The starting design was a nanobody modeled against a bacterial DUF2249 domain-containing protein, with all three CDR loops touching a surface of helix, strand and loop. Nothing was measured in a lab: every structure and outcome here came from computation.

Target: MSTELDVRQEPPARRHQLIFETWNRLTPGDAFELVNDHDPKPLYYQFAAEHGGQFEWEPLEEGPETWRIRIARVAA

Starting binder: QVQLQESGGGLVQAGGSLRLSCTTSGFTSSILYVSWFRQAPGEEREFVGRIYELSGRARYADSVKGRFTISRDNAKNTFYLQMNSLKTEDTAVYYCAARDISTRETYWGQGTQVTVSS

The predicted pose of the binder on its target:
């Protein structure tokens, strides 16, 4: 089961920290669902640059108000 | 502009195998995954599987898991759907589609007919 991380009530500066803390806690093979109030496209590119080949990104809802992405950590 | 073209469809007997190809052009680093879908007459389009560009891993619908395999060539110009142990219920038009995260567009091929006879 995927854990949900809803950052919509968090200040923008804290969202990045919470997302990467959640990512760092994932066991390879596990995933979480990010719920955000705007397009997380910049985050995708950061994951691609820092964790390319180690993550999968599945858009589940694409706005305009709610953005939900399943972020999975690929087994090493 | 991303363009996709399917090929390899045809008539095959139940229990047989068929490999579909999806030839691509215009791919950029913003392509998230390539998916295969199918649509039988009178039914909604059904997800078959997808391969993620960065990880190279594929995921499958339960109805085809263990029978179908998605792969790509080293140049990443062509994606394949290997279909084994085909059943009559696999009869459909098969589509490949690419998801571009930058534009949020999904680019579709034209479809290729697969007919599985008993």
């Amino acid at each position: 089961m995927s854990t949900e991380l809803d950052v919509r009530q968090e200040p923008p500066a804290r969202r990045h920290q919470l997302i990467f803390e959640t990512w760092n806690r994932l066991t390879p093979g596990d995933a979480f669902e990010l719920v955000n109030d705007h397009d997380p496209k910049p985050l995708y590119y950061q994951f691609a640059a820092e964790h390319g080949g180690q993550f999968e990104w599945e858009p589940l809802e694409e706005g305009p108000e709610t953005w939900r992405i399943r972020i999975a950590r690929v087994a090493a | 502009q991303v363009q996709l073209q399917e090929s390899g469809g045809g008539l095959v007997q139940a229990g047989g195998s068929l490999r579909l190809s999806c030839t691509t052009s215009g791919f950029t680093s913003s392509i998230l995954y390539v998916s295969w879908f199918r649509q039988a007459p009178g039914e909604e389009r059904e997800f078959v599987g997808r391969i993620y560009e960065l990880s190279g891993r594929a995921r499958y619908a339960d109805s085809v898991k263990g029978r179908f395999t998605i792969s790509r060539d080293n140049a990443k110009n062509t994606f394949y759907l290997q279909m084994n142990s085909l059943k009559t219920e696999d009869t459909a038009v098969y589509y490949c589609a690419a998801r571009d995260i930058s534009t949020r567009e999904t680019y579709w091929g034209q479809g290729t007919q697969v007919t599985v006879s008993s």

Residues are numbered sequentially along each chain, not by an antibody scheme. In the binder's CDR1, Leu32 rested against target Tyr44, Trp57 and Pro59. In CDR2, Arg50 formed a salt bridge with target Glu58, while Tyr52 hydrogen-bonded to that glutamate and lay against Glu56. Binder Leu54 touched target Ala48 and Phe55, Ser55 leaned on and hydrogen-bonded to target Glu56, Arg57 met target Val74, and Arg59 sat near the target's similarly charged Arg70.

In CDR3, Arg99 paired with target Glu62, Ile101 touched target Tyr44, and Ser102 made a backbone hydrogen bond with target Lys41. Binder Arg104 formed a salt bridge with target Asp39 and lay against Trp67, close to the positive charge of Lys41. Each round was compared with the parent sequence, meaning the best design up to that point.

The first round tried L54F in CDR2, and the modeled complex suggested looser binding than with the parent sequence. Leucine had fitted against target Ala48 and Phe55, whereas the phenylalanine variant could not be placed reliably. Both side chains are hydrophobic, so the ring's size or shape was the likelier problem.

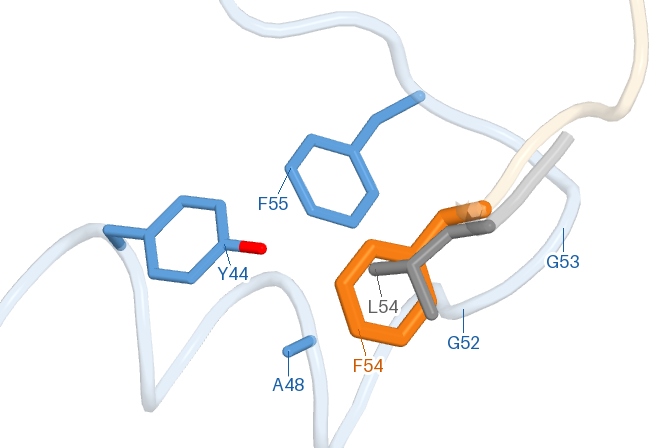
Binder change L54F, with the old side chain in gray, the new one in orange, and target residues including Ala48 and Phe55 in blue. In every panel, a dashed line is a polar contact in that particular model; the description keeps to bonds found in a majority of the models.

S55Y on the binder sent predicted binding sharply down. The small CDR2 serine had hydrogen-bonded to target Glu56, and no dependable pose emerged with tyrosine. Tyrosine also has a hydroxyl, but carries it at the end of a large ring that probably lacked room.

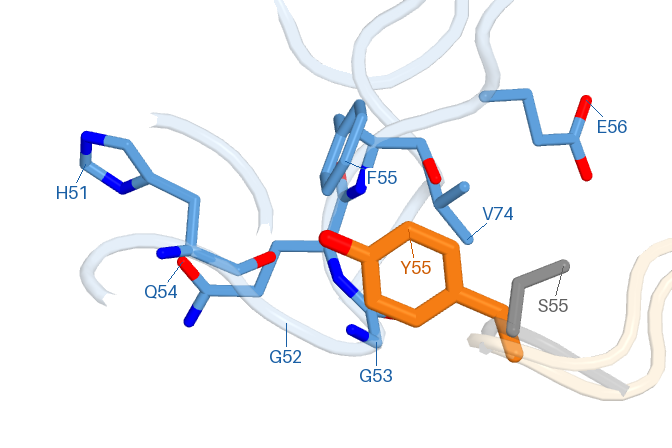
S55Y laid onto the parent's pose, near target Gly53, Glu56 and Val74.

Owing to Y52K in CDR2, the modeled complex weakened greatly. Tyrosine had contacted target Glu56 and Glu58, and the lysine variant's placement was uncertain. A positive charge beside two glutamates looks attractive on paper, but it apparently could not replace the ring's packing.

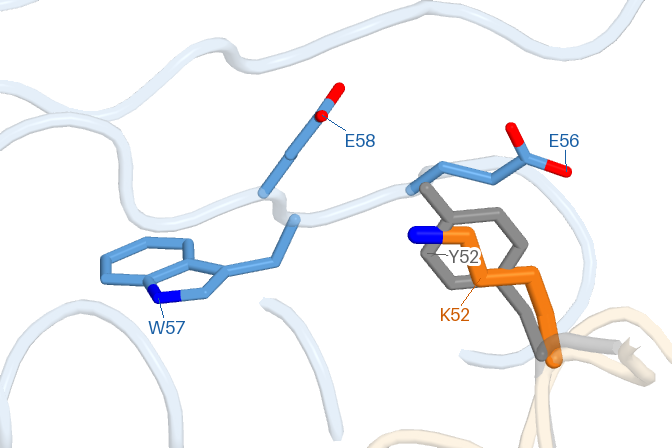
Y52K beside target Glu56, Trp57 and Glu58.

With Y52D, the binder was predicted to hold the target less tightly, and again no convincing arrangement was found. Aspartate removed the ring and would have brought negative charge toward the same glutamates. That both charges did poorly suggested a need for the aromatic shape.

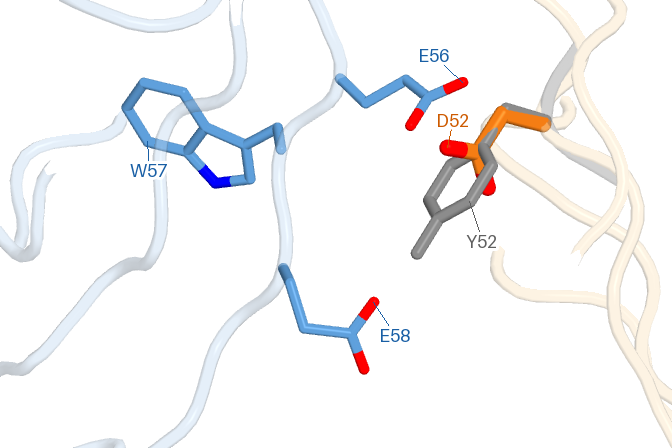
Y52D laid onto the parent's pose, beside target Glu56, Trp57 and Glu58.

Predicted affinity for L32Y was badly compromised. The CDR1 leucine had nestled among target Tyr44, Trp57 and Pro59, while the variant had no trustworthy pose. Those three rings plausibly left too little space for a longer, rigid side chain with a polar tip.

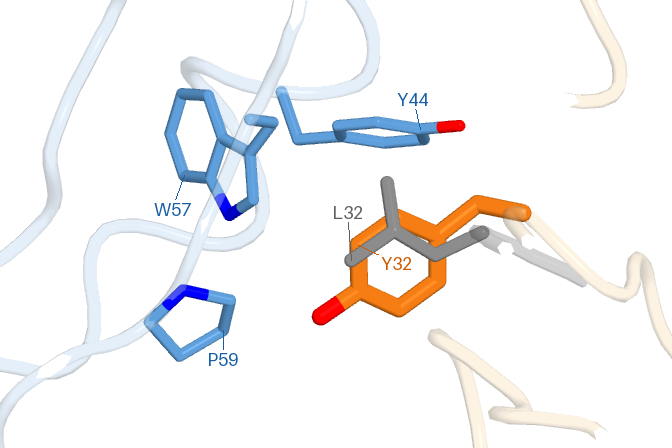
L32Y among target Tyr44, Trp57 and Pro59.

Modeling suggested that R57F in CDR2 loosened binding considerably. Arginine had touched target Val74, which might seem to invite a hydrophobic replacement, yet the phenylalanine variant could not be positioned with confidence. A stiff ring may have fitted poorly where a flexible chain could adjust.

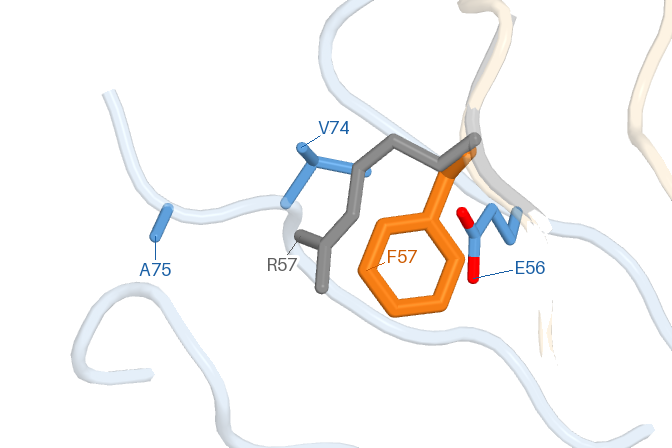
R57F laid onto the parent's pose, near target Glu56, Val74 and Ala75.

Y52F on the binder moved predicted binding up. Removing the hydroxyl cost the hydrogen bond to target Glu58, but the ring now lay against both Glu56 and Glu58. Binder Arg59 gained packing and a salt bridge with Glu58, and binder Arg104 was no longer close to target Lys41. The hydroxyl may have been keeping Glu58 from a better partner, a reminder that a hydrogen bond is not always worth preserving. Y52F entered the parent sequence.

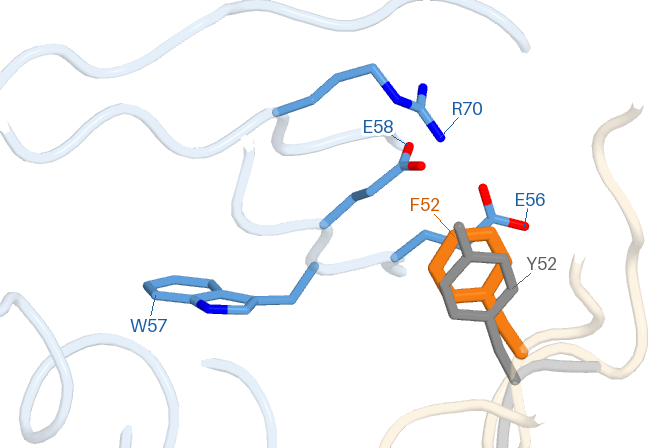
Y52F with target Glu56, Glu58 and Arg70.

After R59K in CDR2, the modeled complex stayed about as strong as before. Lysine kept the salt bridge to target Glu58 and remained near target Arg70, although it lost arginine's packing against the glutamate. The charge pair seemed to be what mattered, and the parent sequence retained Arg59.

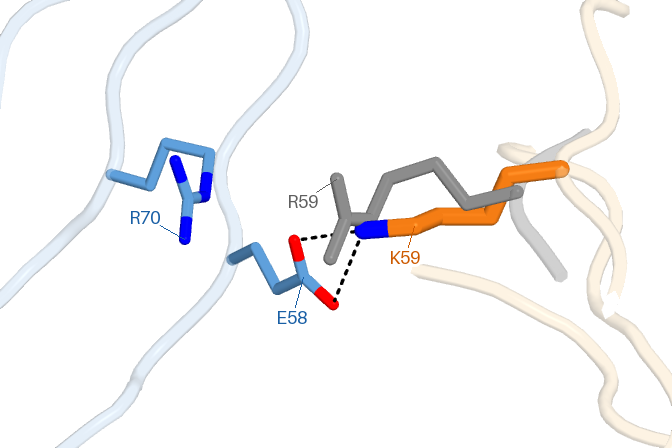
R59K with target Glu58 and Arg70.

With S102N in CDR3, the binder appeared in the model to grip the target more tightly. The backbone hydrogen bond with target Lys41 persisted, and asparagine added a hydrogen bond to target Tyr45. Its amide extends farther than serine's hydroxyl, which probably brought this helix residue within reach. S102N was carried forward alongside Y52F.

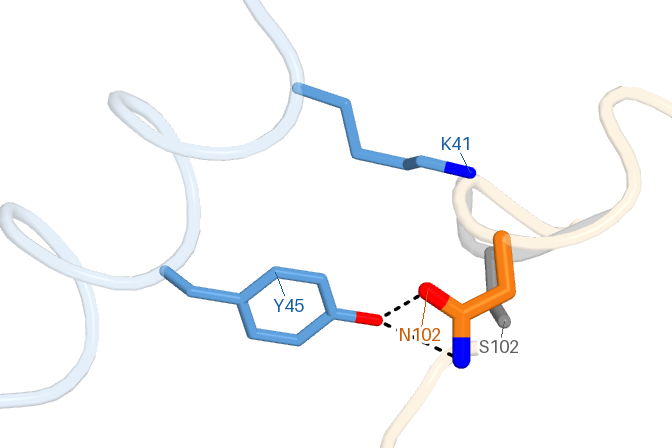
S102N with target Lys41 and Tyr45.

Computed affinity for R57S was greatly improved. Serine preserved the contact with target Val74 and gained a hydrogen bond to target Glu56, while binder Ser55 lost its own bond to that glutamate. Binder Arg59 also came to rest against target Arg70. A small hydrogen-bond donor apparently let CDR2 settle along the strand better than bulky arginine or phenylalanine did. The parent sequence became Y52F/R57S/S102N.

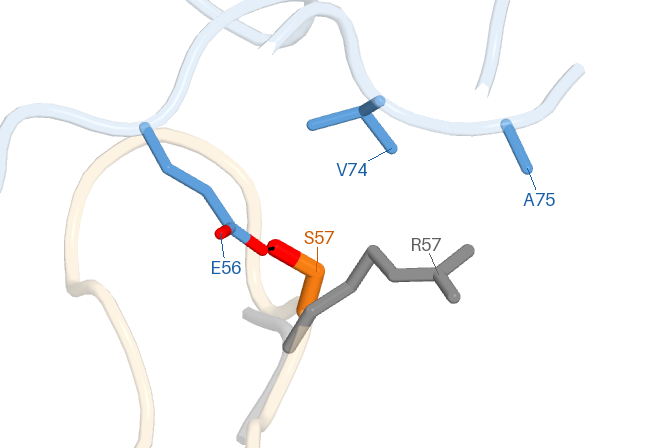
R57S with target Glu56, Val74 and Ala75.

The modeled complex suggested that R59G made binding much looser. Arginine had formed a salt bridge with target Glu58 and touched both it and Arg70, and without it the binder's placement became unreliable. Since lysine had been tolerated, losing the long, positive side chain was a likely cause, perhaps compounded by glycine's flexibility.

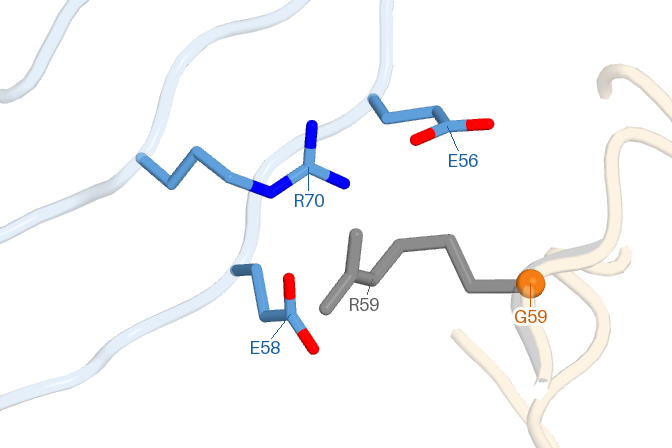
R59G laid onto the parent's pose, near target Glu56, Glu58 and Arg70.

S55T on the binder brought predicted binding far down. In this parent sequence, serine sat against target Gly53, and threonine kept that contact while adding one with target Val74. The contacts did not explain the drop, though together with the tyrosine result it hinted that even an extra methyl group was hard to accommodate.

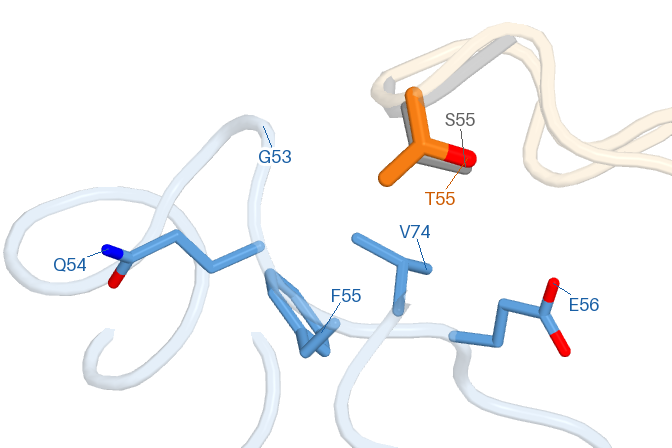
S55T with target Gly53, Glu56 and Val74.

Owing to L32V, the complex was predicted to weaken. Valine still touched target Tyr44 and Trp57 but no longer reached Pro59. Binder Tyr33 gained contact with target Glu58, while Ser55 left target Gly53 and Asn102 lost its backbone bond with target Lys41. With tyrosine seemingly too large and valine too short, leucine looked well matched to this patch.

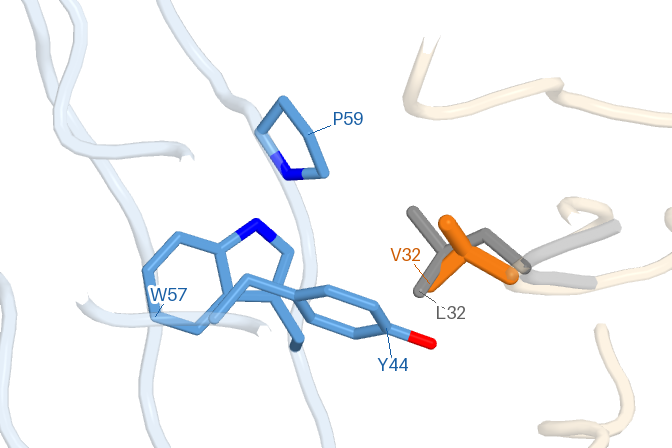
L32V among target Tyr44, Trp57 and Pro59.

With S57D, the binder was expected to bind far less tightly. Serine had hydrogen-bonded to target Glu56 and touched Val74, whereas aspartate yielded no credible pose. A carboxylate cannot donate that bond and would probably repel the glutamate, so small size alone seemed insufficient.

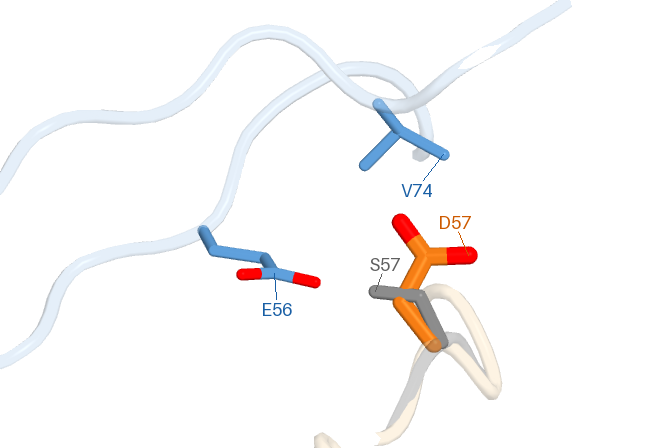
S57D laid onto the parent's pose, near target Glu56 and Val74.

Modeled affinity for I101Q in CDR3 was compromised. Glutamine still lay against target Tyr44, as isoleucine had, but binder Arg104 was again close to the positive target Lys41. A polar amide was probably a poorer partner for the aromatic ring, and charge repulsion may have added to the cost.

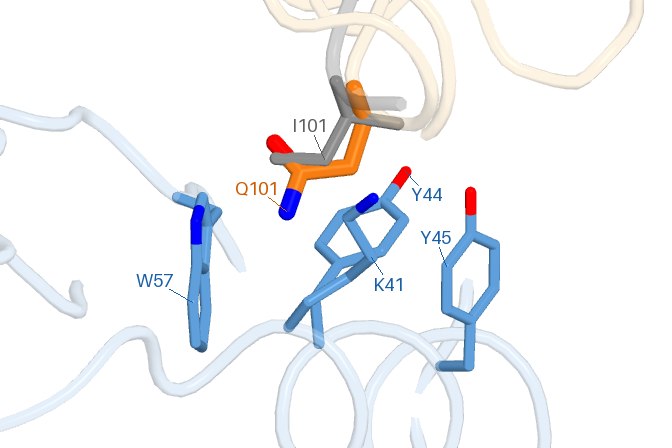
I101Q with target Lys41, Tyr44, Tyr45 and Trp57.

The modeled complex suggested that N102E left binding essentially unchanged. Glutamate kept the backbone bond with target Lys41 and the hydrogen bond to Tyr45. It added a salt bridge to Lys41 but lost the packing that asparagine had by then against Tyr45. Gain and loss may have canceled, and Asn102 stayed in the parent sequence.

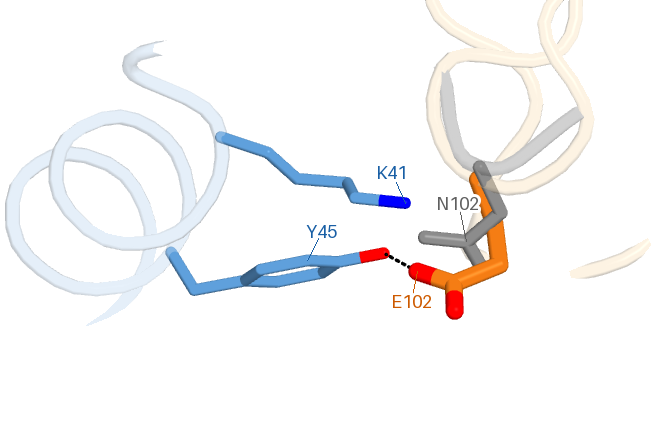
N102E with target Lys41 and Tyr45.

F52R on the binder drove predicted binding steeply down. Phenylalanine had lain across target Glu56 and Glu58, and the arginine variant found no well-defined placement. As with lysine earlier, a complementary charge seemed no substitute for an aromatic ring.

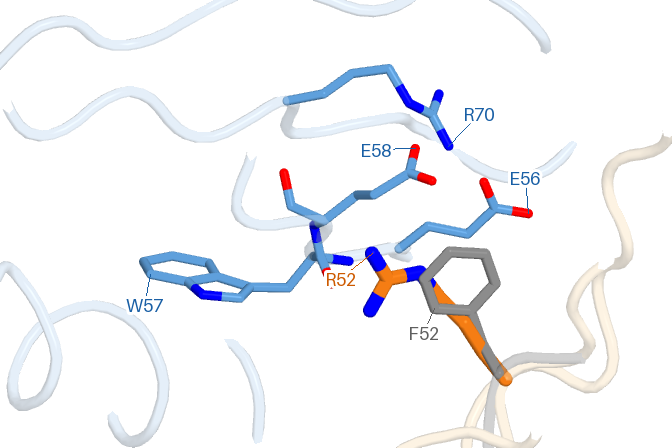
F52R laid onto the parent's pose, near target Glu56, Glu58 and Arg70.

Owing to R99E in CDR3, the computed complex became much weaker. The salt bridge with target Glu62 vanished, the new glutamate made no lasting target contact, and binder Asn102 lost its backbone bond with target Lys41. Reversing the charge likely turned attraction into repulsion and unsettled the nearby loop.

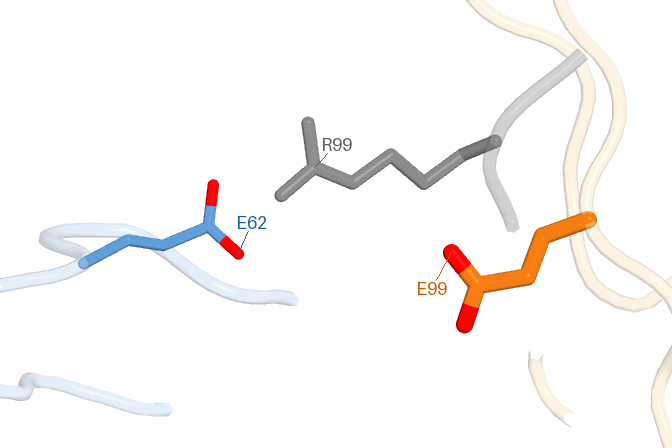
R99E with target Glu62.

With R104F in CDR3, the binder was predicted to hold on much less tightly. Arginine's salt bridge with target Asp39 and contact with Trp67 gave way to packing against target Lys41, Tyr44 and Trp57, and the pose shifted. Binder Leu32 lost target Trp57 and Pro59, Leu54 traded target Ala48 for Gly53, and Ser55 gained hydrogen bonding to target Glu56. The new contacts apparently could not make up for the lost charge pair and disturbed hydrophobic fit.

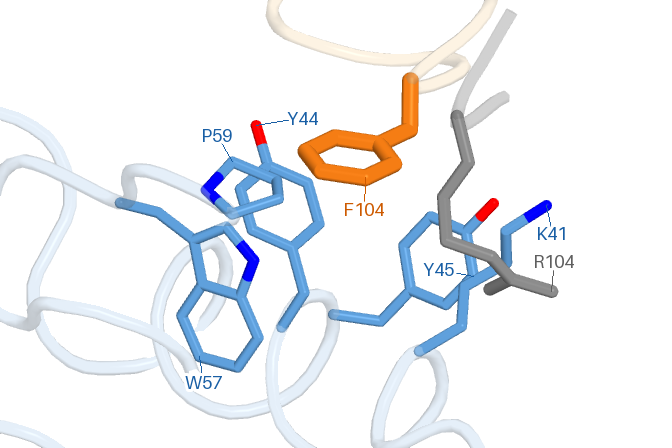
R104F with the old binder laid onto the new pose, near target Lys41, Tyr44 and Trp57.

The best design overall was Y52F/R57S/S102N, which had a confidently modeled interface and was predicted to bind far better than the starting nanobody.

Final binder: QVQLQESGGGLVQAGGSLRLSCTTSGFTSSILYVSWFRQAPGEEREFVGRIFELSGSARYADSVKGRFTISRDNAKNTFYLQMNSLKTEDTAVYYCAARDINTRETYWGQGTQVTVSS

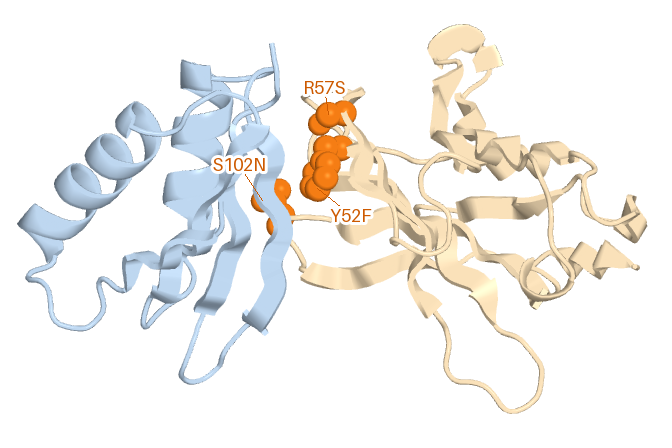
The whole final complex, with the target in pale blue, the binder in pale orange and the Y52F/R57S/S102N side chains as orange spheres.

Taken together, the predictions favored a binder that met this target's hydrophobic patches with well-fitted aliphatic side chains: Leu32 against target Tyr44, Trp57 and Pro59, Leu54 against target Ala48 and Phe55, and Ile101 against target Tyr44. They also favored positive partners for its acids, with Arg99 at target Glu62, Arg104 at target Asp39, and arginine or lysine at binder position 59 for target Glu58. Binder Arg50 also paired with Glu58 but was never varied.

Along the target strand bearing Glu56 and Glu58, the preferred binder residues were phenylalanine at 52 and small serines at 55 and 57. At binder position 102, asparagine and glutamate served about equally, both reaching target Tyr45 with a hydrogen bond. The predictions argued against aromatic rings at binder positions 32, 54, 55, 57 and 104, either charge at 52, and acids at 57 or 99. They likewise disfavored shortening Leu32, branching Ser55, removing the side chain at 59, or making Ile101 polar.